# Side-chain swaps in a nanobody against HigB

The target is the bacterial mRNA interferase HigB: MRIIKAATIREMAHDHPRAEMALVRWLRISKAARWRHLAEVRTAFRAADEVKVASGRTVVVFNIGGNKNRLIAAIHYNMGKLYVLGFMSHREYSLDRWKESL

The starting nanobody, numbered sequentially along its chain, is: DVQLQESGGGSVQAGGSLTLSCTASGLTSSIVGMGWYRQAPGKERELIATIIFPGPPKYKDSVQGRFIITRDNTGDNTKSTVTLQMNRLKPEDTAVYYCNTVGITRFRHTWGQGTRVTVSS

Backbone model:
Amino acid sequence: MRIIKAATIREMAHDHPRAEMALVRWLRISKAARWRHLAEVRTAFRAADEVKVASGRTVVVFNIGGNKNRLIAAIHYNMGKLYVLGFMSHREYSLDRWKESL
Amino acid sequence: DVQLQESGGGSVQAGGSLTLSCTASGLTSSIVGMGWYRQAPGKERELIATIIFPGPPKYKDSVQGRFIITRDNTGDNTKSTVTLQMNRLKPEDTAVYYCNTVGITRFRHTWGQGTRVTVSS
């Protein structure tokens, strides 16, 4: 997938040292992949899930560093593009406030 | 961090058109999206139109086909501008319209001051 932007993942890794290895692994796998739908994403990231947000868009949520953090992305499967939107703790994610922002 | 400047509000008769504009300046590389919300008297602020990245815009059903949000990618890379073309306006569209930006990572909102739109019968 073309990651937009890979530099954002590197910044997140710098700001979150405990998640760095998981973020770097996520970036490597996602860059090498050519996912066409969620089922293919789940072959690499079993816990990946689709979430509908306030705008009516669907985003994909990844577990990073086990169950500690969530990476939020928009995937345009037909274009082979993945847009990095957000990264937050499991606690922040579970409050569901982030869904109202998208 | 990010500064917002809104323009284009006013009064119009039903069936008329207005164009709202919003420019975000400052750290615009930290923005994942921009949008328009509105708040009618006695109601909660509601999302009406958004753009996230170069992806397609999304609209609330009540404005679908009448409102057009466009992102201007021309000019200075330190600024991001969106317009809201509002066509076939109805009295129900009367509200204060707020531009906003959505920040990367934790999706923090930055809000404009609001611009009033009044649609009379």

All structures and binding outcomes described here are computed predictions, not measurements.

## Design 1: Thr105Phe

Thr105Phe, in CDR3, is a predicted gain over the starting nanobody. The threonine forms backbone hydrogen bonds with the target's strand residues Leu85 and Phe87. Phenylalanine keeps these and adds packing against the target's helical Thr8 and Met12, probably because its ring reaches nonpolar surface that threonine cannot. This design becomes the template, the running best on which further swaps are made.

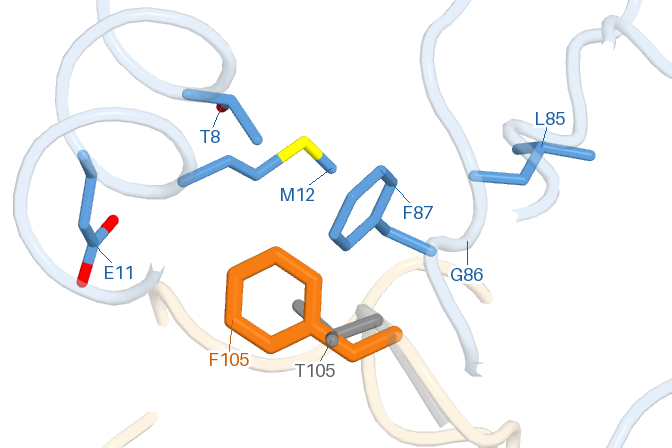
Thr105Phe near target Thr8, Met12, Leu85 and Phe87, with the old side chain gray, the new one orange and target residues blue. Only one of the repeated predictions is pictured each time, with dashes for its possible hydrogen bonds; some don't hold up in repeat predictions, and the text doesn't count them.

## Design 2: Val102Leu

With Val102Leu in CDR3, the design is inferior by the score. The binder's valine only grazes target Ser101 and Leu102, and its replacement only grazes Ser101. The pose shifts, however, and binder Phe105 loses its backbone bonds to target Leu85 and Phe87. New contacts from CDR1 and CDR2 apparently do not compensate, and valine stays.

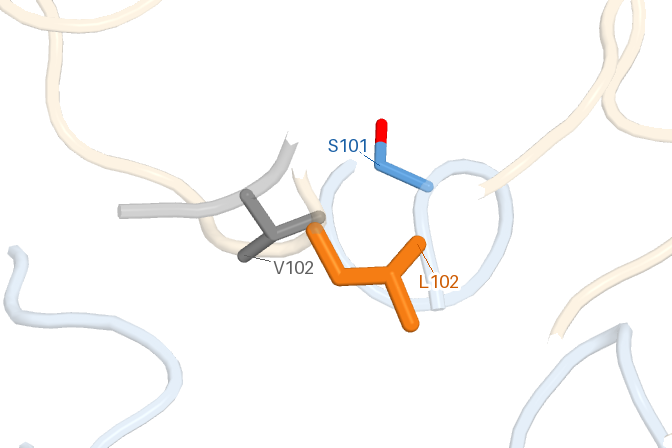
Val102Leu beside target Ser101, with the old binder laid onto the new pose.

## Design 3: Gly55Leu

The CDR2 swap Gly55Leu is superior by the score. Glycine makes only glancing contact with target His76, whereas leucine lies against target Arg57, Leu85 and Leu102. The pose moves and binder Thr50 gives up its hydrogen bonds to Arg57, but the added nonpolar packing seems to outweigh this. Leu55 joins the template.

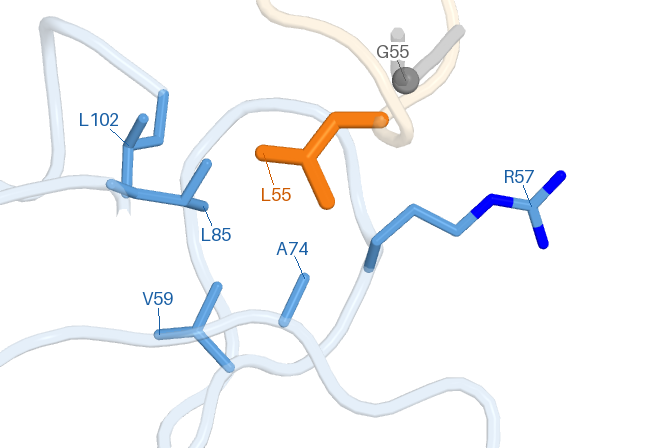
Gly55Leu among target Arg57, Ala74, Leu85 and Leu102, with the old binder laid onto the new pose.

## Design 4: Ser29Asn + Ser30Lys + Val32Phe + Pro56Glu

These swaps in CDR1 and CDR2 bring a large predicted loss, and the nanobody can no longer be placed with confidence. In the template, both serines hydrogen-bond to target Glu11, Val32 rests on target Leu85, and Pro56 on target Arg57. Every replacement is larger, so crowding is plausible, but no single swap can be blamed. None is kept.

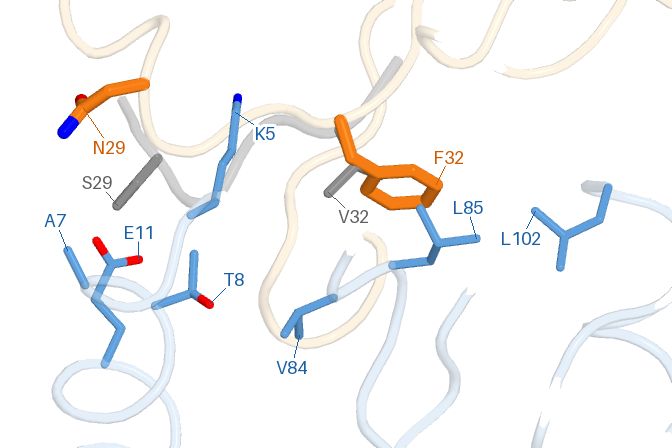
Ser29Asn and Val32Phe near target Thr8, Glu11 and Leu85, with the variant laid onto the earlier design's pose.

## Design 5: Phe53Leu + Pro54Gly + Lys58Asn + Phe107Leu

These swaps in CDR2 and CDR3 bring a large predicted gain, and all enter the template. Leu53 retains the phenylalanine's contact with target Tyr83. Gly54 exchanges proline's packing on target Ala74, His76 and Tyr83 for a backbone hydrogen bond to His76. Asn58 meets target Ser55, where lysine reached Ala54 and the backbone of Glu100.

In CDR3, Leu107 preserves packing on target Gly86, Met88, Trp98 and Leu102, lets go of Ile72 and Leu85, and hydrogen-bonds through its backbone to Ser101. Smaller side chains may let the loops settle better, although this design alone cannot apportion the credit.

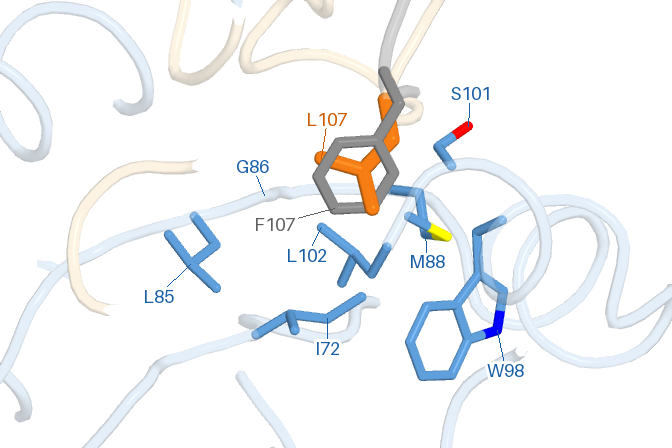
Phe107Leu surrounded by target Ile72, Leu85, Gly86, Met88, Trp98, Ser101 and Leu102.

## Design 6: Gly54Asn

A predicted loss follows Gly54Asn in CDR2. The glycine's backbone bond to target His76 disappears, and asparagine finds no stable partner. Nearby, binder Ile52 leaves target Leu85 and binder Leu55 leaves target Ala74. Glycine probably allows a loop shape that suits these contacts, and it is retained.

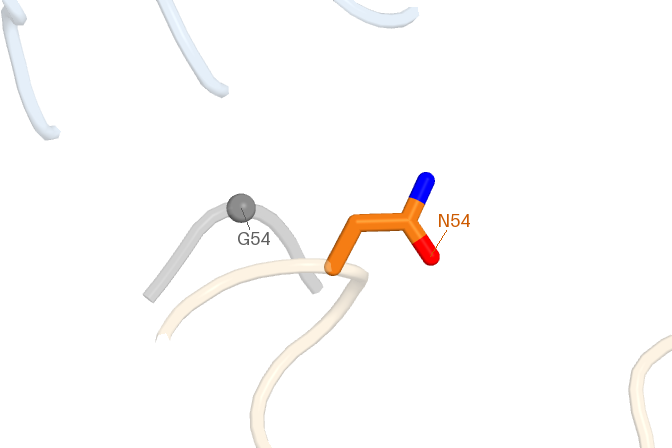
Gly54Asn, with the old binder laid onto the new pose and no target residue close enough to be drawn.

## Design 7: Leu55Ala + Phe105Thr + Arg106Gly + Leu107Met

This combination is far inferior by the score, yields no reliable pose and is discarded. In the template, Leu55 covers target Arg57 and Ala74, Phe105 lies along the helix bearing Met12, Arg106 forms a salt bridge with target Glu92, and Leu107 sits against Met88 and Trp98. Three of these side chains shrink at once, which probably strips away much of the interface, though their separate effects are unresolved.

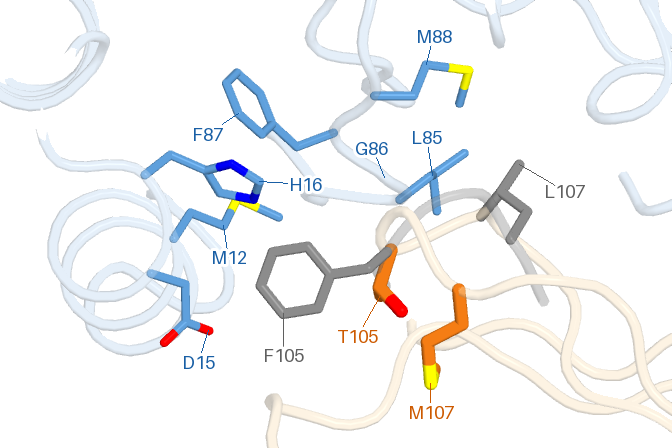
Phe105Thr and Leu107Met near target Met12, Asp15, His16, Phe87 and Met88.

## Design 8: Leu53Phe

Restoring phenylalanine in CDR2 through Leu53Phe causes a large predicted loss. Leucine packs against target Tyr83, but the ring now only brushes Tyr83 and Leu85. Binder Ser30 and Phe105 also lose touch with target Glu11. The rigid ring seems to fit poorly in the present loop, which suggests that Phe53Leu contributes to the gain in design 5. Leucine stays.

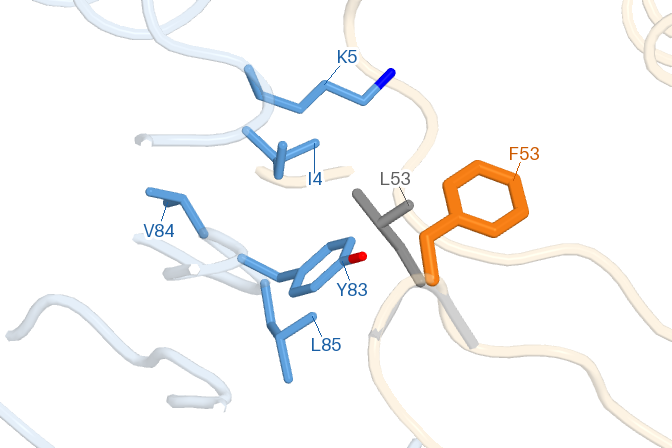
Leu53Phe beside target Ile4, Tyr83 and Leu85.

## Design 9: Arg106Gly

On its own, the CDR3 swap Arg106Gly is far inferior by the score. Arginine packs against target Glu92, pairs with its negative charge, and makes a backbone hydrogen bond to target Phe87. Glycine holds none of these contacts, and the pose shifts. Both the missing charge and a more flexible backbone could contribute, and this swap may account for much of the loss in design 7. The template keeps arginine.

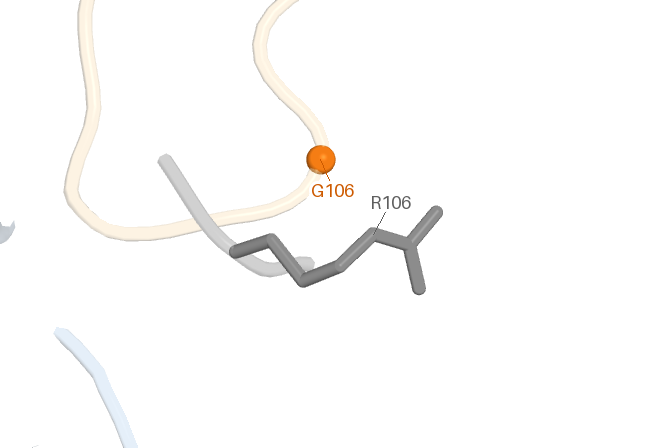
Arg106Gly, with the old binder laid onto the new pose and no target residue near enough to be shown.

## Design 10: Asn58Tyr

Asn58Tyr in CDR2 registers as a predicted loss and is dropped. Both side chains rest on the target's loop residue Ser55, so the ring finds no new partner, while binder Leu55 adds a contact with target Val59. The contacts do not explain the result.

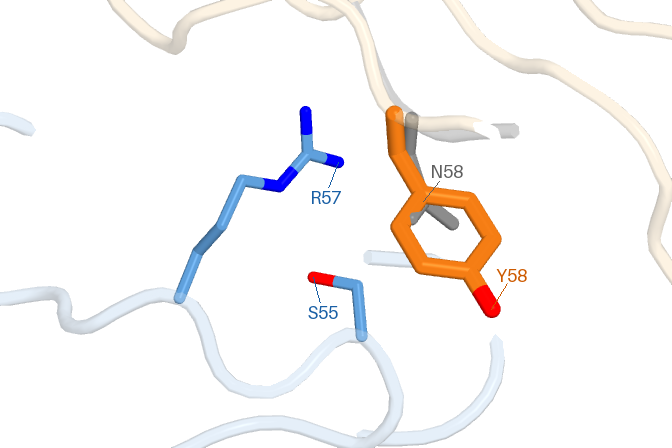
Asn58Tyr next to target Ser55 and Arg57.

## Design 11: Phe105Tyr

Phe105Tyr in CDR3 leaves the score essentially level. Phenylalanine packs on target Glu11, Met12, Asp15, His16 and Phe87. Tyrosine still packs on Met12, His16 and Phe87 and hydrogen-bonds to Asp15, while binder Ser30 loses its bonds to Glu11. Either aromatic ring appears to suit this partly polar surface, and the template retains phenylalanine.

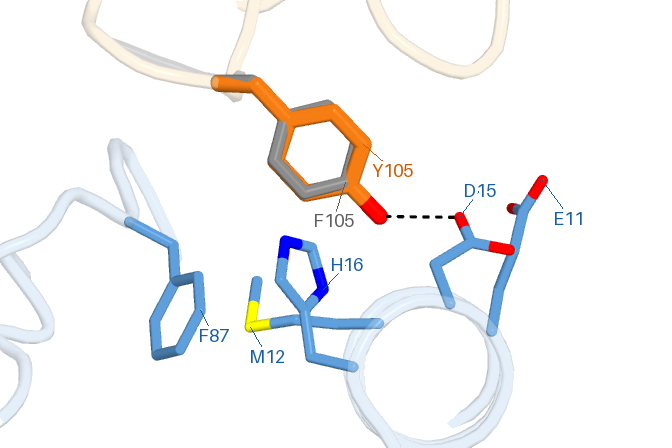
Phe105Tyr against target Glu11, Met12, Asp15, His16 and Phe87.

## Design 12: Ser30Asn

The CDR1 swap Ser30Asn makes no appreciable predicted difference. Serine hydrogen-bonds to target Glu11 through both backbone and side chain, whereas asparagine merely skims target Thr8. Binder Phe105 loses some packing, while binder Ser29 and Leu53 pick up target Lys5. The Glu11 bonds thus look replaceable, although serine remains in the template.

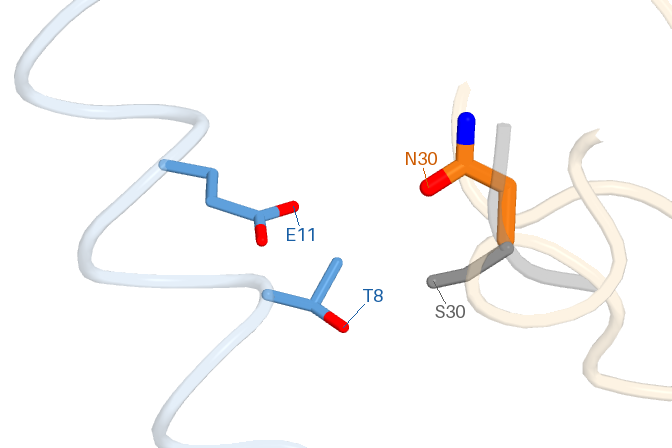
Ser30Asn near target Thr8 and Glu11.

## Design 13: Leu55Val

Shortening this CDR2 side chain with Leu55Val gives a design that is inferior by the score. Valine still meets target Arg57 but no longer reaches Ala74, and binder Pro56 loses its backbone bond to Arg57. Together with design 3, this suggests that leucine's length is needed to span the target's strands here, so it is kept.

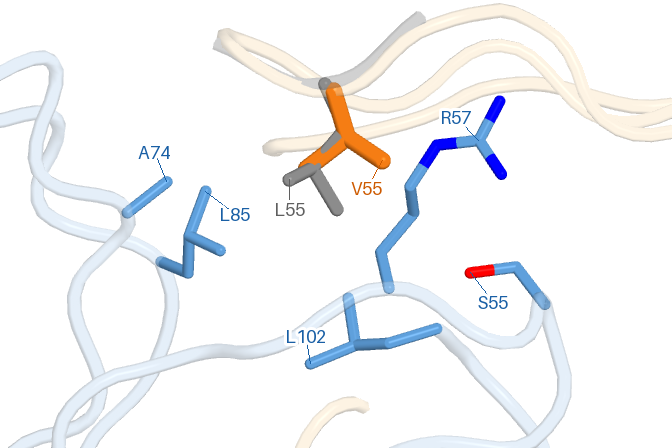
Leu55Val near target Ser55, Arg57, Ala74, Leu85 and Leu102.

## Design 14: Leu53Gly

Leu53Gly in CDR2 is a predicted loss and is not carried forward. Without a side chain, the position trades its packing on target Tyr83 for faint contact with Tyr83 and Leu85. Since phenylalanine also fares worse than leucine, the site seems to prefer a medium-sized, adaptable nonpolar group.

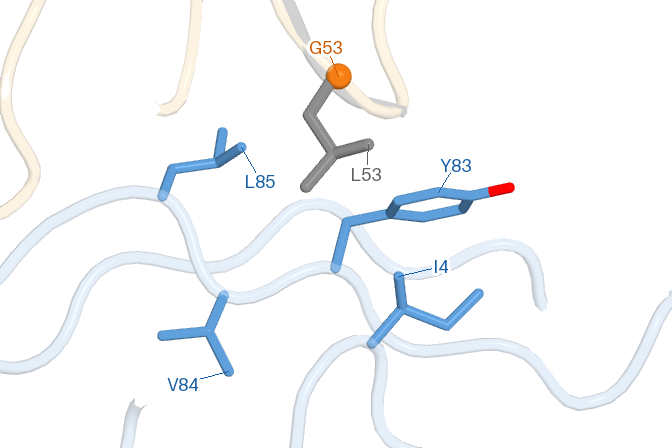
Leu53Gly beside target Ile4, Tyr83 and Leu85.

## Design 15: Ile52Val + Gly54Phe + Leu55Ile + Arg106Val

Together these swaps produce a large predicted loss, with no dependable binding pose, and the template stands. They disturb Ile52's packing on target Leu85 and Leu102, Gly54's bond to target His76, Leu55's reach to target Ala74, and Arg106's salt bridge. The last three positions each respond badly to an earlier single swap, so several causes are plausible.

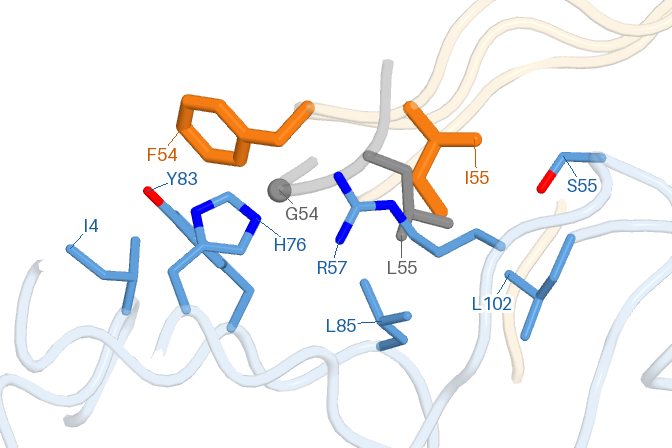
Leu55Ile and Gly54Phe near target Arg57, His76, Tyr83 and Leu85.

## Design 16: Ile104Thr

By the score, Ile104Thr in CDR3 is inferior to the template. Isoleucine fits between the target's helix (Thr8, Met12) and strand (Val84, Leu85, Gly86). Threonine keeps the backbone bond to target Phe87 but packs only on Met12 and Gly86, and binder contacts with target Glu11 also fall away. A smaller, polar side chain probably underfills this largely hydrophobic site, so isoleucine stays.

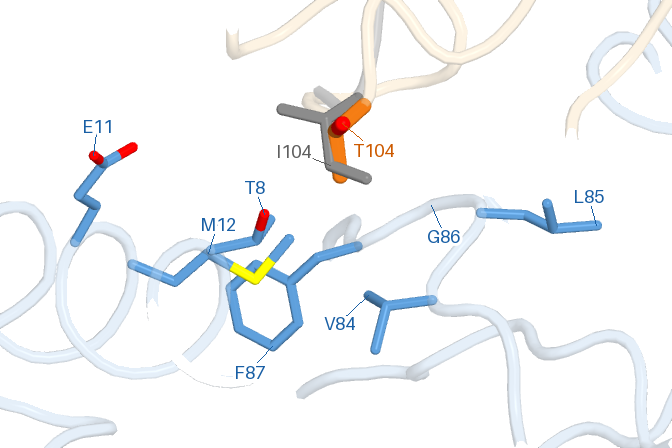
Ile104Thr among target Thr8, Met12, Val84, Leu85, Gly86 and Phe87.

## Design 17: Ile52Ser + Leu53Gln + Leu55Gln + Arg106Ile

The predicted loss from this set is large, and the pose is left uncertain. Three nonpolar CDR2 residues, which cover target Leu85, Leu102, Tyr83, Arg57 and Ala74, become polar, while isoleucine at 106 cannot form a salt bridge with target Glu92. Either kind of change could be responsible, and none of the swaps is adopted.

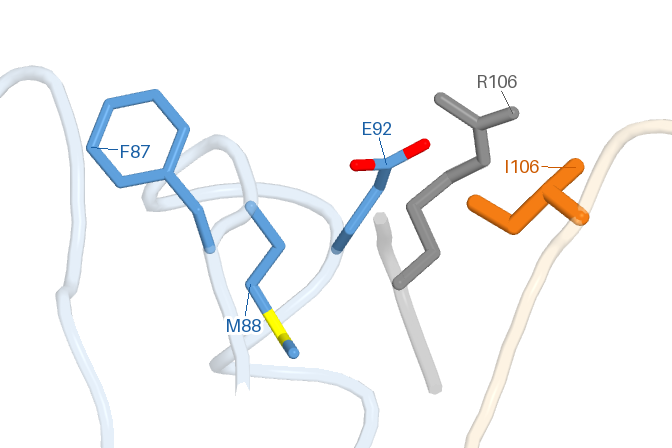
Arg106Ile near target Phe87, Met88 and Glu92, with the variant laid onto the earlier design's pose.

## What HigB asks of a binder

The best overall is design 5, which carries Phe53Leu + Pro54Gly + Gly55Leu + Lys58Asn + Thr105Phe + Phe107Leu. It is far superior to the starting nanobody by the score, and its interface is predicted with confidence.

Its sequence is: DVQLQESGGGSVQAGGSLTLSCTASGLTSSIVGMGWYRQAPGKERELIATIILGLPPNYKDSVQGRFIITRDNTGDNTKSTVTLQMNRLKPEDTAVYYCNTVGIFRLRHTWGQGTRVTVSS

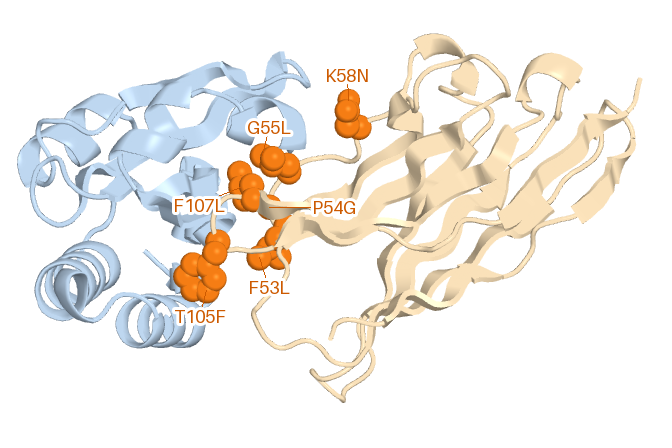
The whole final complex, with HigB pale blue, the nanobody pale orange and side chains that differ from the start as orange spheres.

The predictions favor a CDR3 that forms backbone hydrogen bonds with the target's strand at Phe87. Around these bonds, they prefer isoleucine at binder position 104 between helix and strand, an aromatic ring at 105 against target Met12 and His16, and arginine at 106 opposite target Glu92. Leucine at 107 fits against target Met88 and Trp98, although its contribution is never isolated.

In CDR2, the predictions favor leucine at 53 on target Tyr83, glycine at 54 beside target His76, and leucine at 55 across target Arg57 and Ala74, with binder Ile52 packing alongside. Hydrogen bonds from CDR1 to target Glu11 appear less important.

The predictions argue against removing the arginine at 106, shrinking the nonpolar side chains at 53, 55 or 104, and adding bulk at 53, 54, 58 or 102. Replacing several contact residues at once is also risky, especially when a set removes both hydrophobic packing and the salt bridge.